User: The target is human GADD45 gamma, a growth arrest and DNA damage-inducible protein. Its site is a mostly helical surface, and the binder is a nanobody.

Target: MTLEEVRGQDTVPESTARMQGAGKALHELLLSAQRQGCLTAGVYESAKVLNVDPDNVTFCVLAAGEEDEGDIALQIHFTLIQAFCCENDIDIVRVGDVQRLAAIVGAGEEAGAPGDLHCILISNPNEDAWKDPALEKLSLFCEESRSVNDWVPSITLPE

Starting nanobody: EVQLVESGGRLVRTGGSLRLSCAASGFTFSNYPFGWFRQAPGKEREVVAAIHRNASITWHADFVKGRFTISRDNAKNTVYLQMNSLKPEDTAVYYCAAVPEDYKSSSDSSLYWGQGTQVTVSS

How do they meet?

Advisor: All the complexes here are models, and every binding outcome is a prediction drawn from them, not a measurement. Numbering is sequential, without an antibody scheme.

In the binder's CDR2 loop, Ala50 and His52 rest on target Leu80, Ile57 on Phe84, and Trp59 on Thr79. Framework Phe37 and CDR3's Val99 and Leu111 together cover target Ile72, Ala73, Ile76 and His77. CDR3's Tyr103 hydrogen-bonds to target Asp71 and lies against Ala73 and Leu74.

User: What does H52N+R53L+I57W+P100Y do?

Advisor: It scores below the starting design, our baseline. The swaps replace side chains touching target Leu80 and Phe84, plus two that graze Asn51 and His77. No reliable pose emerges, so the new contacts are unknown.

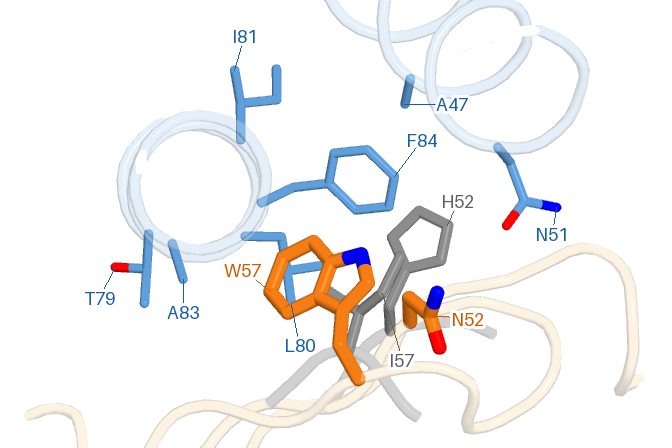
I57W and H52N near target Leu80 and Phe84, with old side chains gray, new ones orange and target residues blue. Here and below, any dashes link polar atoms that lie close in one sampled model; the description keeps to bonds found in a majority of the models.

User: And H52M+I57Q+W59Y+Y103N?

Advisor: Predicted affinity is lower than the baseline's. The pose is uncertain, but asparagine probably cannot match binder Tyr103's reach to target Asp71, and glutamine puts a polar group where isoleucine meets target Phe84.

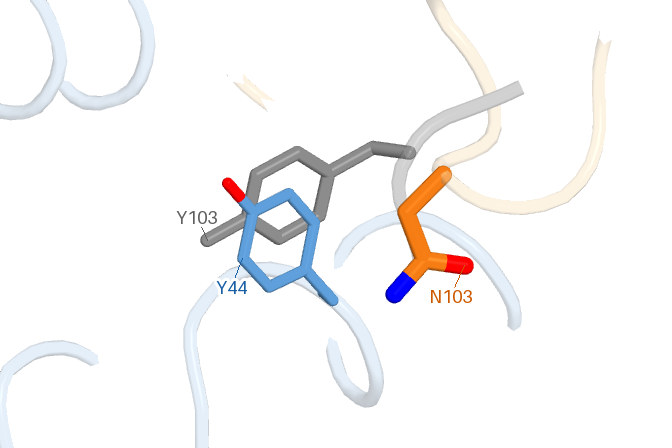
Y103N near target Tyr44, with the old binder overlaid on the new pose.

User: What about A50Y+H52F?

Advisor: This variant scores below the baseline. Both positions face target Leu80, where two larger rings may be crowded, though there is no dependable pose to confirm it.

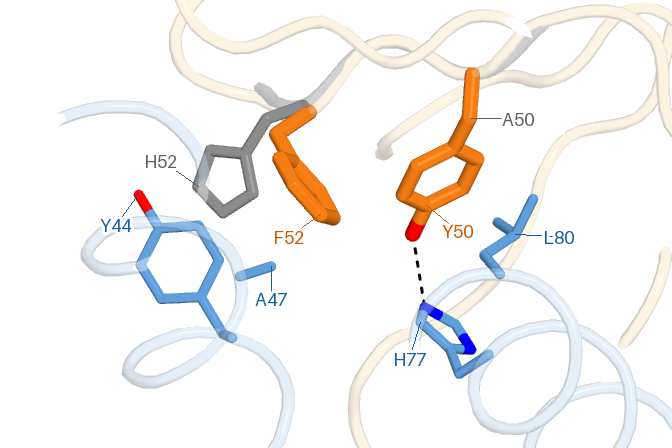
A50Y and H52F near target His77 and Leu80, with the old binder overlaid on the new pose.

User: How does H52M+S109G fare?

Advisor: Its predicted affinity is lower. A flexible methionine replaces the ring on target Leu80, and glycine may loosen CDR3 near target Asp71 and Ala73. With the placement unresolved, neither swap can be singled out.

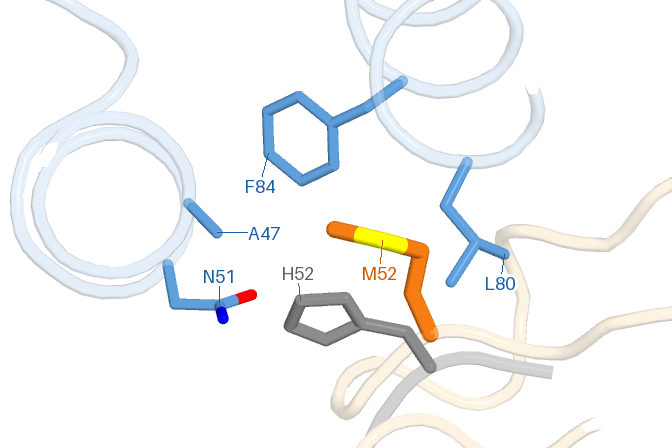
H52M near target Leu80 and Phe84.

User: And I57R+W59S+Y103I+S109K?

Advisor: It scores below the baseline, with no settled pose. Plausible costs include losing the rings against target Thr79 and Leu74, and the hydroxyl that can bond to Asp71.

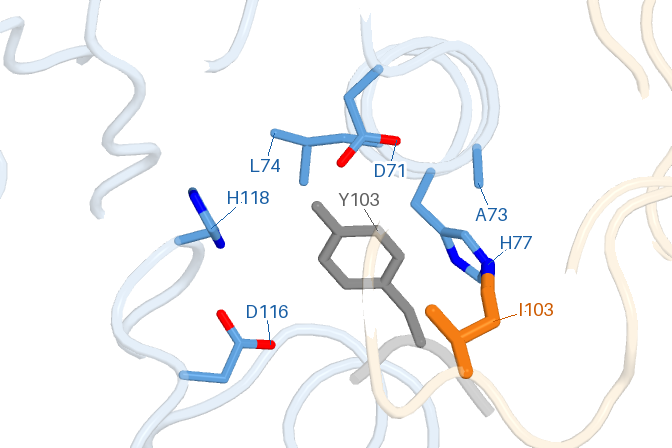
Y103I near target Asp71, Ala73 and Leu74.

User: What happens with I51Y+E101Y+Y103R+S109R?

Advisor: Predicted affinity is lower again. Three marginal contact residues grow bulkier, and binder Tyr103 becomes arginine. A positive charge might seem suited to target Asp71, but no trustworthy pose supports such a pairing.

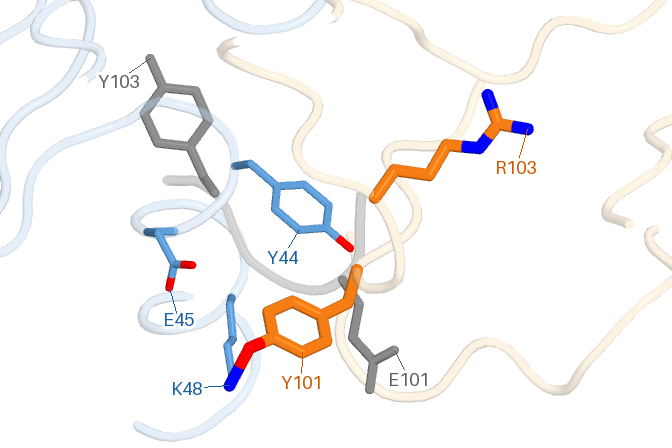
Y103R and E101Y near target Tyr44, Glu45 and Lys48, with the old binder overlaid on the new pose.

User: What about R53S+D102E?

Advisor: It scores about level, so the baseline stays. Binder Ser53 grazes target Asn51 as arginine does, and Glu102 brushes Tyr44 and now Lys48. The pose shifts: gains include a hydrogen bond from binder Pro100's backbone to target Tyr44, while binder Tyr103 loses its Asp71 bond and its packing on Ala73 and Leu74. These changes may cancel.

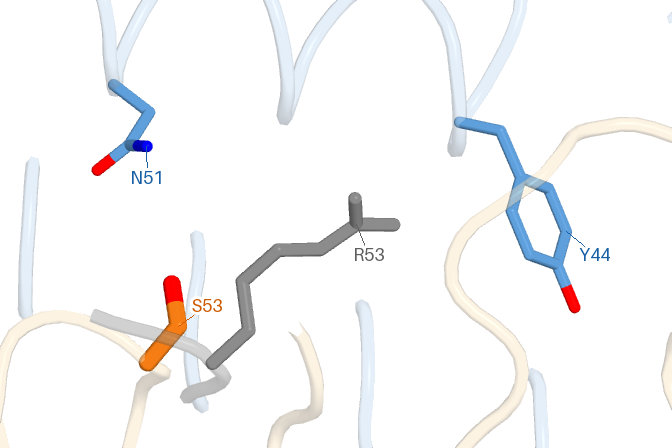
R53S near target Tyr44 and Asn51.

User: And P33R+I57Y+V99L+S109M?

Advisor: That variant scores below the baseline. All four side chains grow, including the one against target Ile76 and His77. Crowding is possible, but the pose is too uncertain to tell.

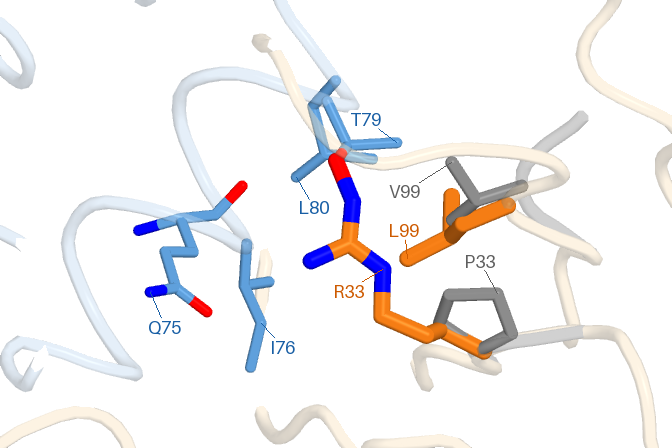
V99L and P33R near target Ile76 and Leu80, with the old binder overlaid on the new pose.

User: What does D102E+S105P do?

Advisor: Predicted affinity is far higher, and both swaps enter the baseline. Binder Glu102 lies against target Tyr44, which the shorter aspartate only grazes. Pro105 settles on target loop residues Asp116 and His118, where serine has no lasting contact. Binder His52 moves from target Leu80 to Phe84, and Ile57 adds Ala83 and Glu87.

Proline may both supply a packing surface and stiffen CDR3. Since D102E alongside R53S changes little, proline looks important, although no variant isolates it.

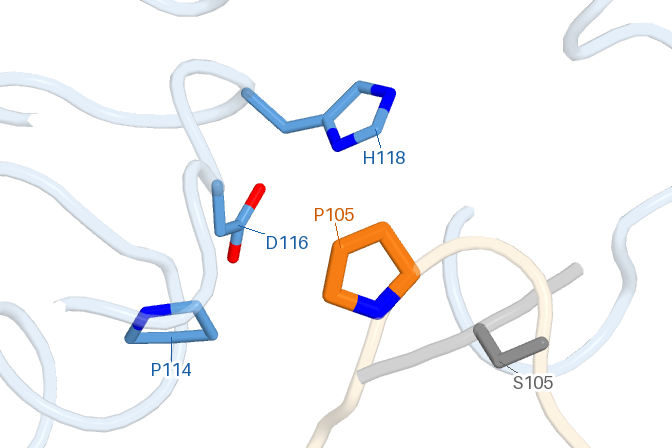
S105P near target Pro114, Asp116 and His118.

User: How about P33H+P100T?

Advisor: It scores slightly above the baseline and replaces it. In CDR1, His33 touches target Leu80 as the baseline's proline does, and CDR3's Thr100 keeps a backbone hydrogen bond to target His77. Binder Trp59 gains target Ala83, while Val99 and Leu111 change partners. These contacts do not clearly explain the gain.

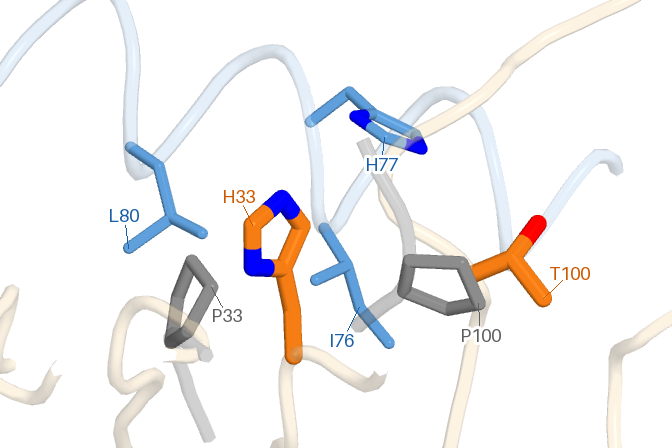
P33H and P100T near target Ile76, His77 and Leu80.

User: And A97M+E102F+Y103Q+P105T?

Advisor: Predicted affinity is far lower. In the baseline, binder Tyr103 spans target Val43, Asp71, Ala73, Leu74, His77 and Asp116, with Glu102 and Pro105 packing nearby. Replacing all three, while enlarging Ala97 near target Ile76, may undo CDR3's fit, though no reliable pose shows how.

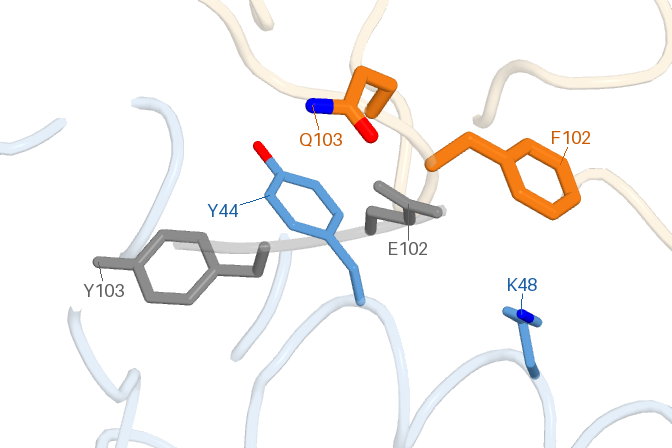
Y103Q and E102F near target Tyr44 and Lys48, with the old binder overlaid on the new pose.

User: What about H52T+A55G?

Advisor: Predicted affinity is essentially unchanged, and neither swap is kept. Binder Thr52 sits against target Leu80, which the baseline's histidine only skims, while position 55 still has no steady contact.

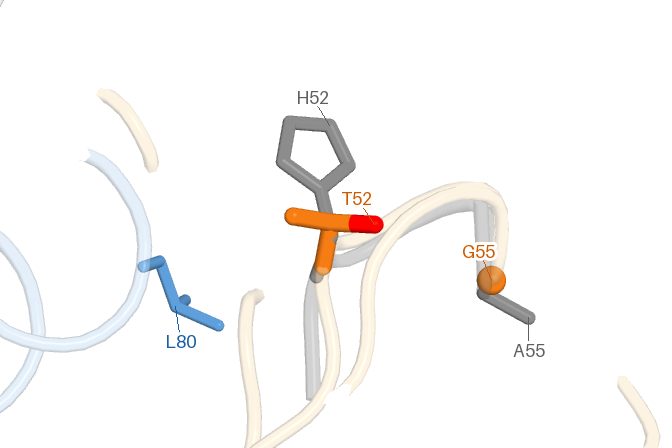
H52T and A55G with target Leu80.

User: How does H52T+S106G+S109D+S110N fare?

Advisor: It scores slightly above the baseline, and all four swaps carry forward. Binder Thr52 again closes on target Leu80, and Asn110 newly brushes Ala73; positions 106 and 109 make no lasting contact before or after. Binder Ala50, Val99 and Leu111 gain target Ile76, His77 and Ala73 respectively, while Trp59 loses Ala83. Because H52T with A55G is neutral, the CDR3 swaps may help indirectly through loop shape.

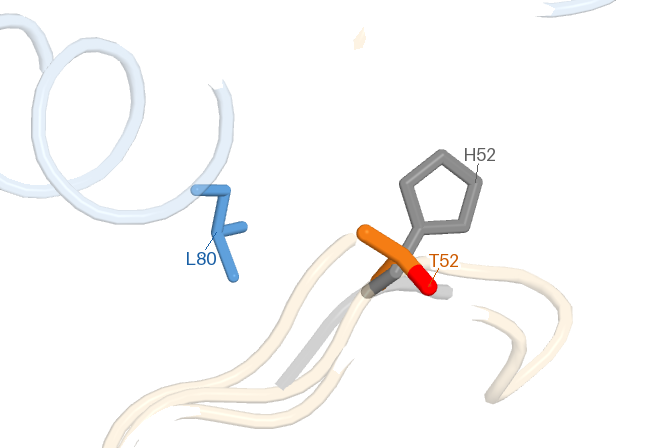
H52T beside target Leu80.

User: And H33I+S56Y?

Advisor: Predicted affinity is lower. Binder Ile33 keeps the contact with target Leu80, and Tyr56 reaches Phe84, whereas serine grazes Glu87. Despite gains elsewhere, binder Ile57 loses target Ala83 and Glu87, and Ala50 loses Ile76. The new packing may displace more useful contacts.

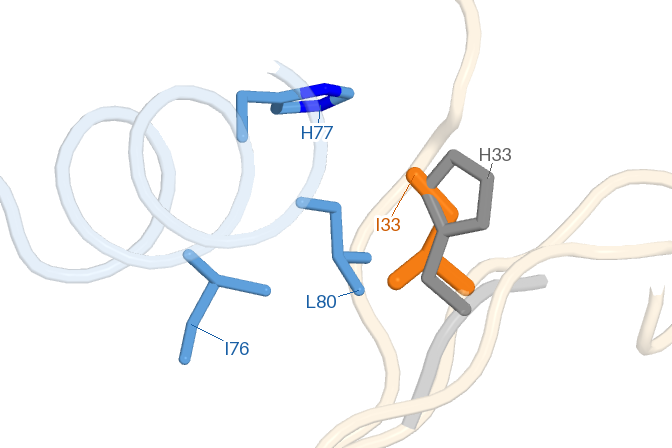
H33I near target Ile76, His77 and Leu80.

User: What does E102D+N110S do?

Advisor: It scores slightly below the baseline. Both swaps restore starting residues: binder Asp102 only skims target Tyr44, and Ser110 loses the light touch on Ala73. This fits a benefit from glutamate's extra reach, though other contacts also rearrange.

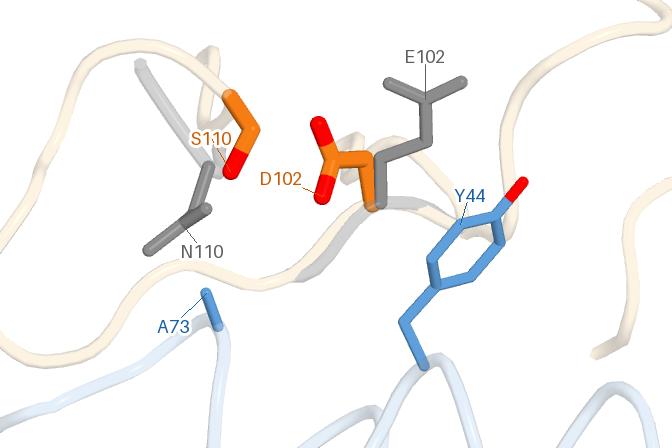
E102D and N110S with target Tyr44 and Ala73.

User: And S56Y+E102F?

Advisor: It scores about the same, so the baseline stands. Binder Phe102 rests on target Tyr44 as glutamate does, suggesting that reach matters more than charge. Tyr56 gives up serine's brush with target Glu87 and finds no steady partner.

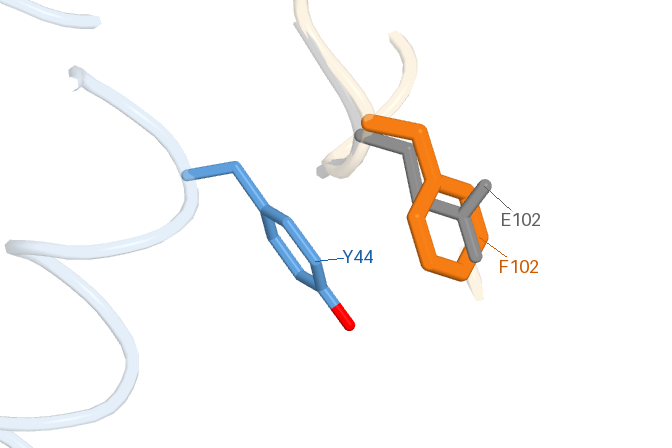
E102F beside target Tyr44.

User: Which design comes out best overall?

Advisor: The one carrying P33H+H52T+P100T+D102E+S105P+S106G+S109D+S110N. Its predicted affinity is far higher than the start's, and its interface is confidently modeled.

Final nanobody: EVQLVESGGRLVRTGGSLRLSCAASGFTFSNYHFGWFRQAPGKEREVVAAITRNASITWHADFVKGRFTISRDNAKNTVYLQMNSLKPEDTAVYYCAAVTEEYKPGSDDNLYWGQGTQVTVSS

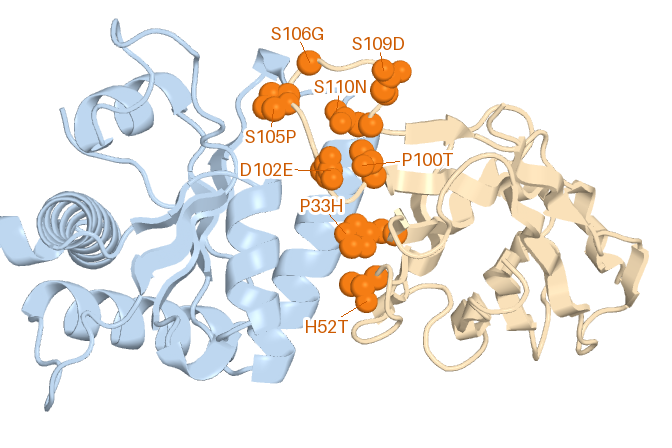
The whole final complex, with the target pale blue, the binder pale orange and side chains that differ from the start as orange spheres.

User: What does this target want from a binder?

Advisor: The predictions favor nonpolar cover for target Ile72, Ala73 and Ile76, supplied by binder Phe37, Val99, Leu111 and Trp113. They favor small or medium side chains around target Leu80, here binder His33, Ala50 and Thr52, flanked by hydrophobic Trp59 on Thr79 and Ile57 on Ala83, Phe84 and Glu87.

In CDR3, they favor a backbone hydrogen bond from position 100 to target His77, a side chain at 102 long enough to join Glu101 on target Tyr44, tyrosine at 103 for packing and bonding to target Asp71, and proline at 105 against target Asp116 and His118.

They disfavor replacing binder Tyr103 or Ile57 and adding bulk around target Leu80, though each warning rests on several swaps made together.